# Side-chain changes in a minibinder for a MoaD/ThiS family protein

The binder covered a surface of strands and loops, bordered by a short helical patch, on a MoaD/ThiS family protein from a Candidatus Lokiarchaeota archaeon. All structures and binding effects described here were computed, and none was measured in a laboratory.

Target sequence: MEKIKISVKFFAYLSDYVDDSILEIELIEGASISNLLDFLCKSYSIQDILFDNHEKLKSWVSILKNGREIHFLEGLKTKLKNGDEIAIFPPVAGG

Starting binder, 93 residues: GLSDVFEEEVPEEAILEARSKKGELLSFSLYVKIEAGAESAMARVFLKDENGTVEAEVRVLSVPASKVKSAKEAIELLREQAREAVEEFAAQQ

Predicted starting complex, target first:
Amino acid sequence: MEKIKISVKFFAYLSDYVDDSILEIELIEGASISNLLDFLCKSYSIQDILFDNHEKLKSWVSILKNGREIHFLEGLKTKLKNGDEIAIFPPVAGG
Amino acid sequence: GLSDVFEEEVPEEAILEARSKKGELLSFSLYVKIEAGAESAMARVFLKDENGTVEAEVRVLSVPASKVKSAKEAIELLREQAREAVEEFAAQQ
């Protein structure tokens, strides 16, 4: 199966949960933002920061693909391509 | 309780620019997020590099539904606050 490489930056207090300023993540070709988040939540134990008790993304979380907020794309179903840069910001109050 | 001020989800974006004290032109993105029935309208301001990549979050802004009559009014306030935030940020660069 073909793989893609995605770079991920965690911003604000979310960066305290990782040691690197930029992470490189491998996913299967055709992966979406949702697939990336599933991987990240398992790898870095950040589920409760990003998702509410109903497994929905908290409204104060921001996710940008190549500088564009995913609300203006296809949301969590937005497809990823090799070389995409993802920025993730946690809720403001540290939720 | 759901607010009738914010009747539907309203995503809004804008590009802002400001000059630093040294004359450098800085580029920013404003993203507004208003969810139906929300108690507040929210926005984030990001600093962008020359390639459009996010370098930093400059500010998070909010306007309570109780202080506005519509999503349009909330967006106008958020844009004004965002303008002030980018000018303040740029003045420190």

The binder's sheet lay across target S62, L64 and F89, between W60 and V92 on one side and H71 and F72 on the other. Each mutant was made from, and compared with, the incumbent, the best design up to that point. Changed positions always belong to the binder.

## The face of the binder's sheet

The first mutant combined E to F at position 9 with V to A at position 60. E9 had hydrogen-bonded to target H71, and V60 had rested against target W60 and V92. The pair was predicted to match the incumbent and was not kept. F9 lay against H71, A60 retained only V92, and binder K33 gained a hydrogen bond to the backbone of target V61, so gains and losses may have cancelled.

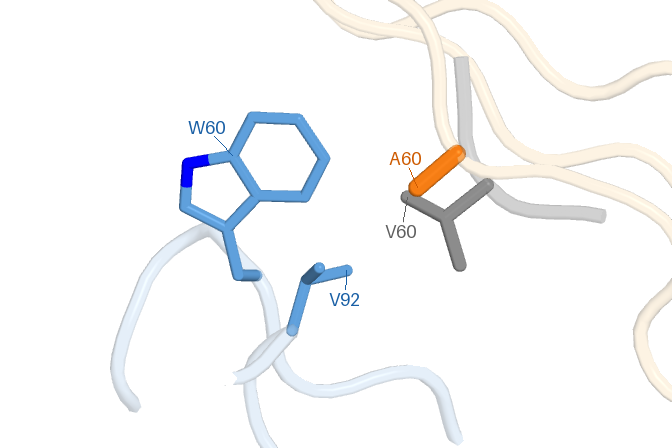
V to A at position 60 beside target W60 and V92, with the old side chain gray, the new one orange and target residues blue. Each close-up shows one of several predicted models, with close polar atoms joined by dashes; only those that persist from model to model count as bonds in the text.

R to Y at position 44 replaced an arginine that lay against target S62 and F89 and hydrogen-bonded to S62 and the backbone of W60, F89 and P90. Per the model, this probably lowered affinity, and no reliable binding arrangement emerged. A rigid ring presumably could not reproduce arginine's spread of hydrogen bond donors.

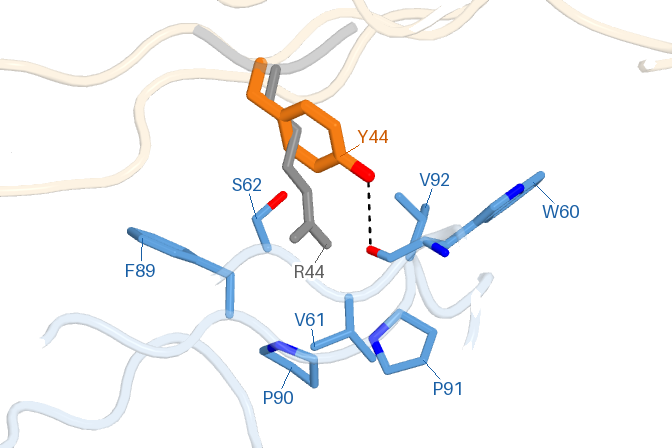
R to Y at position 44, with target W60, S62, F89 and P90.

The next mutant carried K to S at position 33 and E to L at position 57. K33 had grazed target S59 and H71, while E57 lay against target F89. The computed effect on binding was detrimental. The binder could not be placed with confidence, and neither change could be blamed individually.

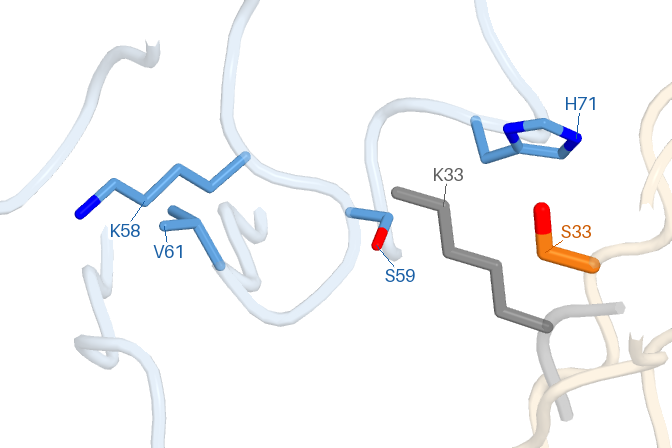
K to S at position 33, with target K58, S59, V61 and H71.

## The loop near target E85 and the third strand

T to N at position 53 altered a loop residue that hydrogen-bonded to target E85. The mutant outperformed the incumbent in the prediction and replaced it. N53 kept the bond and also nestled against E85, and binder V54 gained contact with target L64 and A87, although binder E9 lost its bond to H71. The longer amide may have seated the loop more closely.

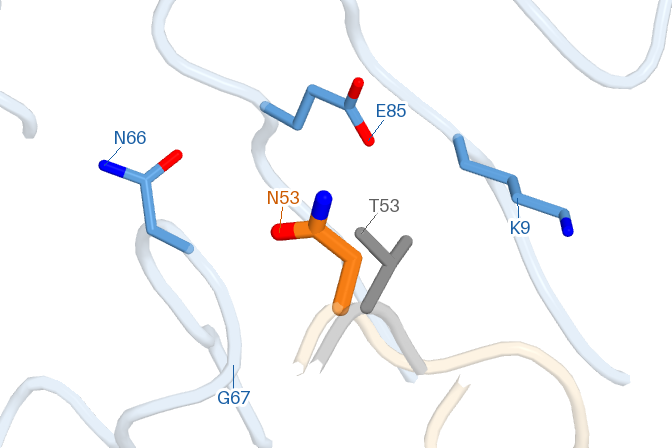
T to N at position 53, with target K9, N66, G67 and E85.

R to Y at position 44 was repeated in this background, where the arginine still contacted target S62 and F89 and bonded to S62 and the W60 and P90 backbone. Modelled affinity again fell. Y44 kept only the bond to W60, suggesting that the wider network mattered.

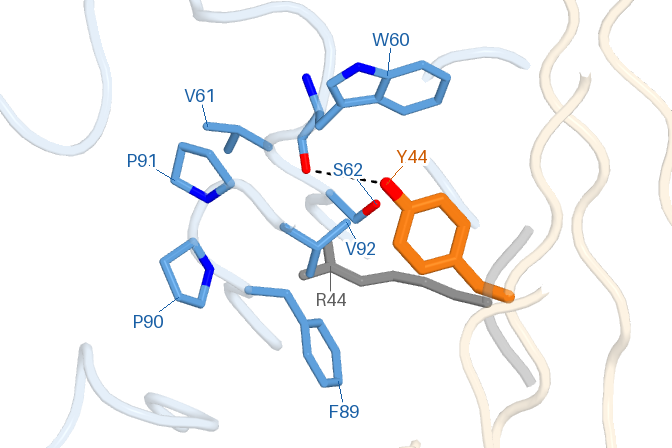
R to Y at position 44, with target W60, S62, F89 and P90.

K to Y at position 33 was paired with F to K at position 46. K33 now lay against target W60, and F46 against target L64 and F89. The predicted effect was unfavorable. Y33 merely brushed target S59 and H71. K46 kept the nonpolar contacts, hydrogen-bonded to target S62 and formed a salt bridge with target E69, but binder R44 lost its bond to S62. Burying a charge or losing the W60 contact may have outweighed the additions.

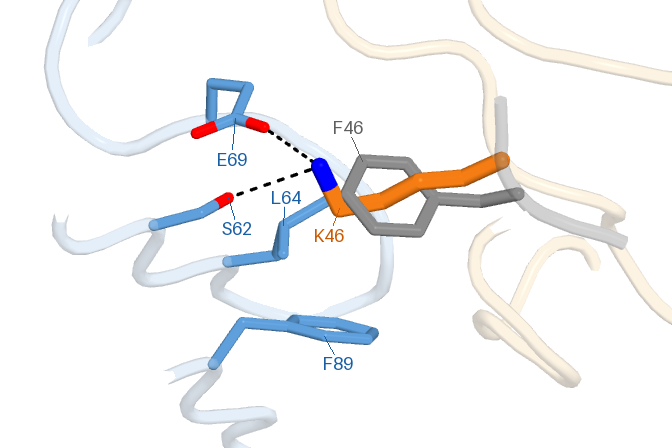
F to K at position 46, with target S62, L64, E69 and F89.

K to R at position 48 replaced a lysine that touched target G67 and hydrogen-bonded to its backbone. The mutant was computed to be level with the incumbent, which stayed. R48 scarcely reached G67, so that bond appeared dispensable.

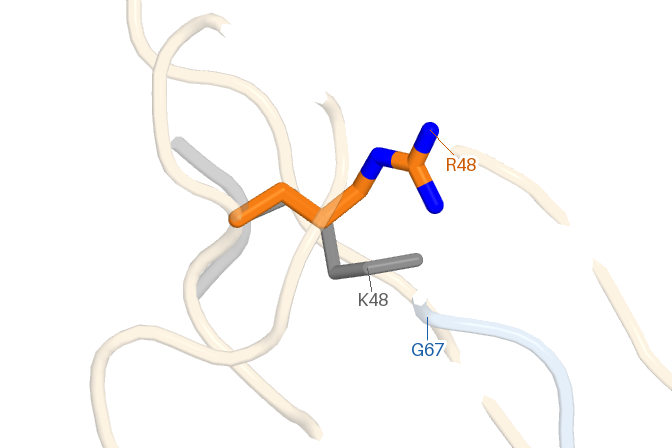
K to R at position 48, with target G67.

## The helical patch and polar contacts across the sheet

P to H at position 11 changed a first-strand proline that rested on target H71 and F72. Per the model, affinity probably rose by a large margin, and this mutant became the incumbent. H11 touched the same residues, so contacts alone did not explain the gain. An imidazole may have fitted those rings better, or removing proline may have regularized the strand.

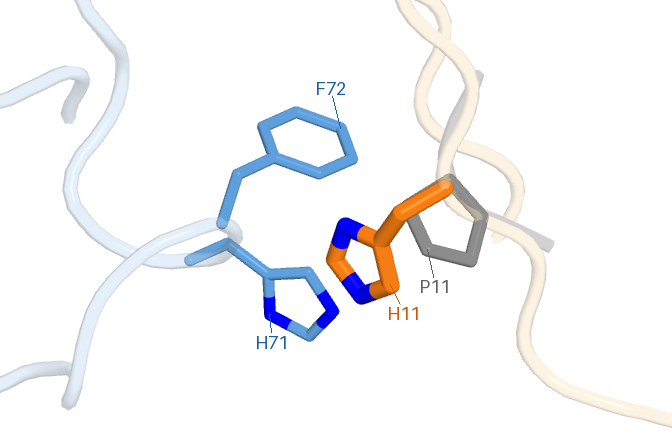
P to H at position 11, with target H71 and F72.

R to E at position 44 came with E to H at position 57. R44 had held its network around target W60, S62, F89 and P90, and E57 had lain against F89. The modelled effect on binding was detrimental. E44 retained only a bond to S62, H57 stayed on F89, and binder Y31 gained contacts with target G67, R68 and E69. A carboxylate cannot donate hydrogen bonds to backbone carbonyls, a plausible cause, though the changes were not separated.

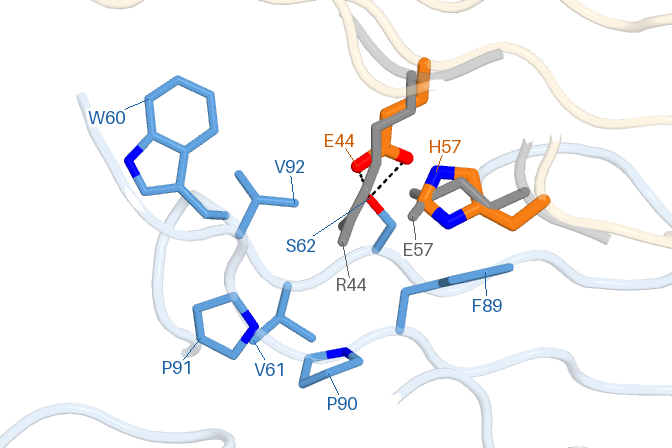
R to E at position 44 and E to H at position 57, with target W60, S62, F89 and P90.

E to Q at position 35 removed the charge from a loop residue hydrogen-bonded to target S59. The mutant was predicted to tie with the incumbent and was set aside. Q35 only skimmed target S59 and W60, implying that the bond contributed little.

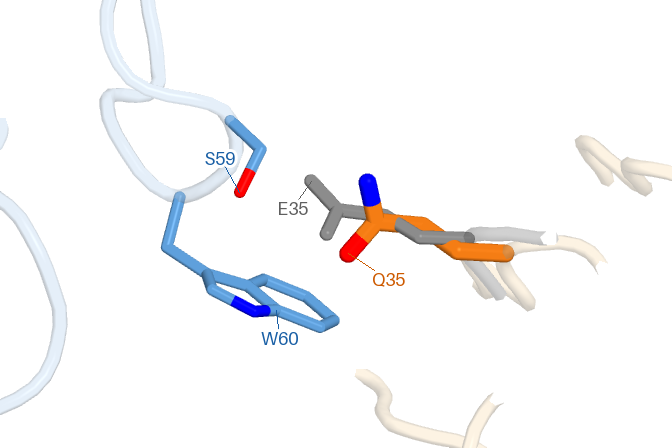
E to Q at position 35, with target S59 and W60.

## The nonpolar center and its surroundings

F to L at position 46 shrank the side chain covering target L64 and F89. Per the model, this probably left affinity unchanged, and the incumbent stood. L46 kept those contacts, and binder H11 gained a hydrogen bond to target H71. An aliphatic group seemed sufficient for this patch.

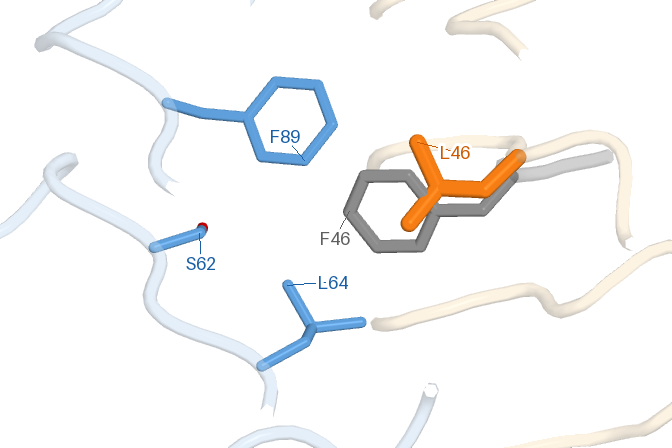
F to L at position 46, with target S62, L64 and F89.

R to K at position 59 affected a strand residue with no lasting target contact. The computed effect was neutral, and R59 was retained. The lysine likewise stayed clear of the target.

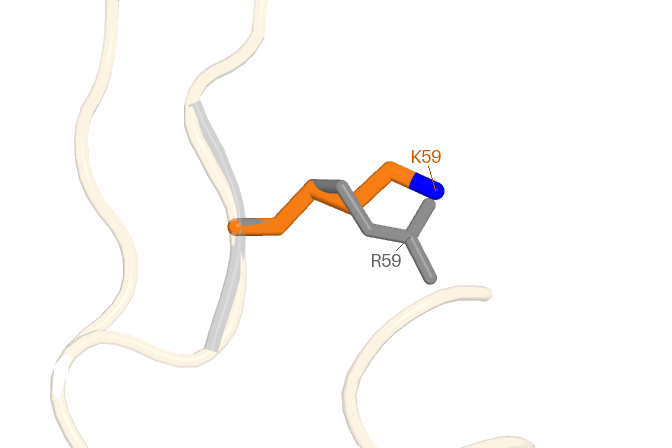
R to K at position 59, with no target residue near enough to draw.

E to R at position 13 was combined with R to A at position 44. E13 had formed a salt bridge with target R68 and touched F72, while R44 had engaged target W60, S62, F89 and P90. The mutant fell far below the incumbent in the prediction, with no dependable bound structure. A positive charge facing R68 and the loss of the arginine network could each have contributed.

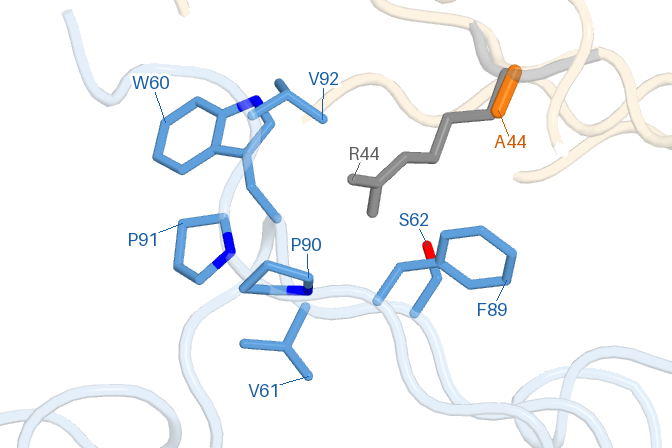
R to A at position 44, with target W60, S62, F89 and P90.

G to S at position 52 added a side chain to a loop that grazed target N66 and G67. Modelled affinity was about the same, and G52 stayed. S52 remained marginal, and new contacts from binder Y31 to target L64 and the E69 backbone brought no evident benefit.

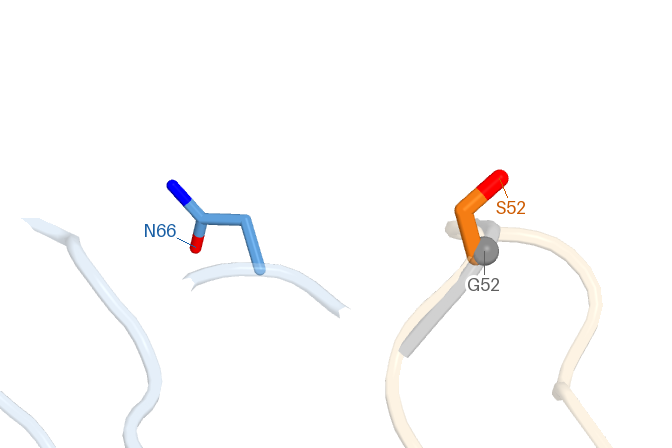
G to S at position 52, with target N66.

## The rim at target W60 and neighboring positions

E to I at position 35 replaced the glutamate hydrogen-bonded to target S59. The predicted effect was neutral, so E35 remained. I35 rested against target S59 and W60, perhaps exchanging a polar contact for a comparable nonpolar one.

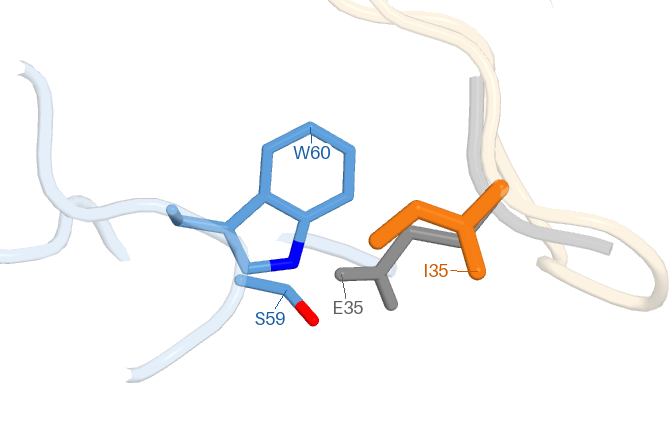
E to I at position 35, with target S59 and W60.

M to Y at position 42 was joined with F to L at position 46. M42 had touched target W60, and F46 had covered L64 and F89. The pair was predicted to outperform the incumbent, and both changes were carried forward. Y42 spanned target W60 and V92, L46 kept its patch, and binder Y31 gained contact with L64 and bonds to the G67 and E69 backbone. Because leucine alone had been neutral, the broader tyrosine ring probably supplied the gain, alone or together with L46.

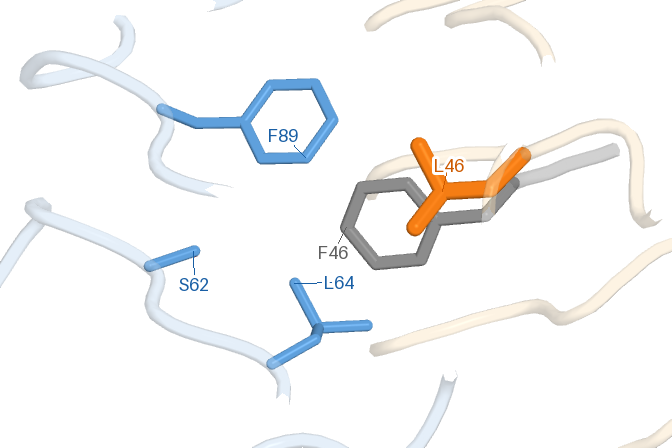
F to L at position 46, with target S62, L64 and F89.

R to E at position 83 reversed a charge on the binder's helix, which made no steady target contact there. Per the model, affinity probably did not shift, and the change was dropped. E83 was likewise unengaged.

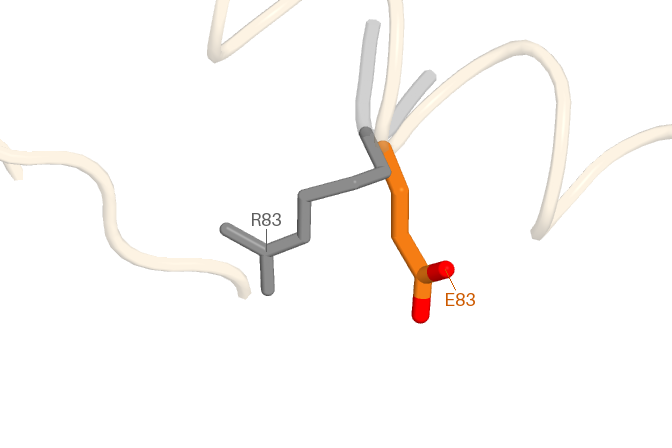
R to E at position 83, with no target residue near enough to draw.

S to N at position 40 enlarged a residue that just reached target W60. The computed effect was neutral, leaving the incumbent in place. N40 made no persistent contact, but there had been little to lose.

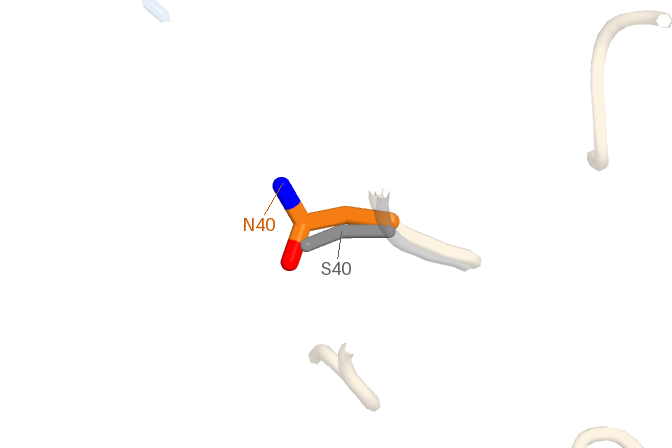
S to N at position 40, with no target residue near enough to draw.

E to D at position 35 accompanied L to D at position 46. E35 had bonded to target S59 and lain against S59 and W60, while L46 covered L64 and F89. The mutant was predicted to be far worse than the incumbent. D35 kept only its hydrogen bond, and D46 hardly reached its patch. Binder Y31 lost its L64 contact and backbone bonds, while binder N53 gained contact with target N66. A short, charged group facing a nonpolar surface was a likely cause, although it was not tested alone.

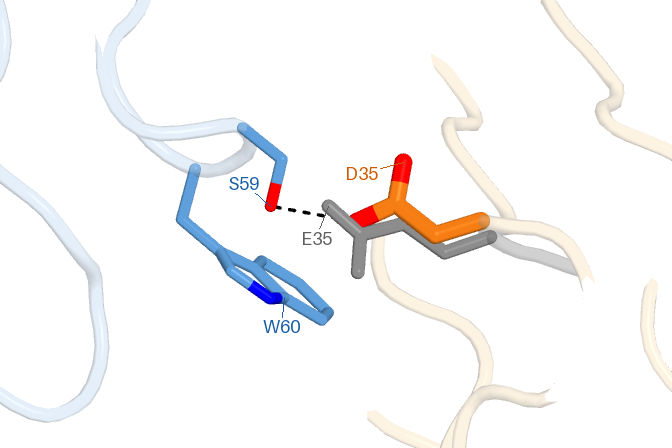
E to D at position 35, with target S59 and W60.

## The interface as a whole

The best design carried H11, Y42, L46 and N53. It was predicted to bind far better than the starting design, with a confidently modelled interface.

Final binder: GLSDVFEEEVHEEAILEARSKKGELLSFSLYVKIEAGAESAYARVLLKDENGNVEAEVRVLSVPASKVKSAKEAIELLREQAREAVEEFAAQQ

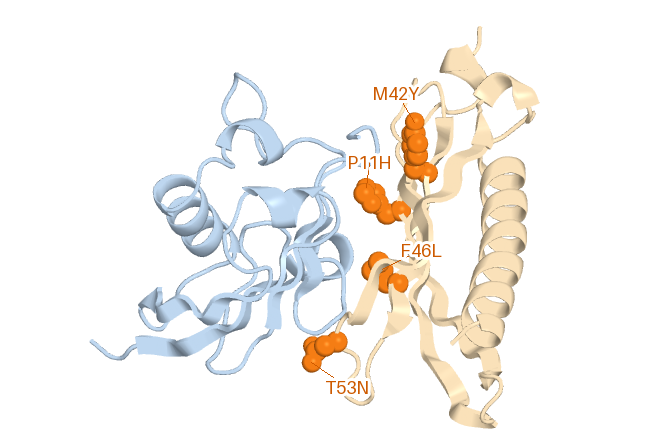
The final complex, with the target pale blue, the binder pale orange and side chains differing from the start as orange spheres.

The predictions favored histidine at binder position 11 against target H71 and F72, asparagine at 53 beside E85, and tyrosine at 42 across W60 and V92, the last tested only alongside L46. At the center they favored arginine at 44, reaching the target backbone near S62 and F89, and leucine or phenylalanine at 46 over L64 and F89. Binder E13 paired with target R68, Y31 bonded to the G67 and E69 backbone, and V54 covered F11, A87 and F89, although none was varied alone.

Positions 35, 40, 48, 52, 59 and 83 tolerated the single changes tried. The predictions argued against replacing R44 and, from paired changes only, against a charge at 46 or a positive residue at 13.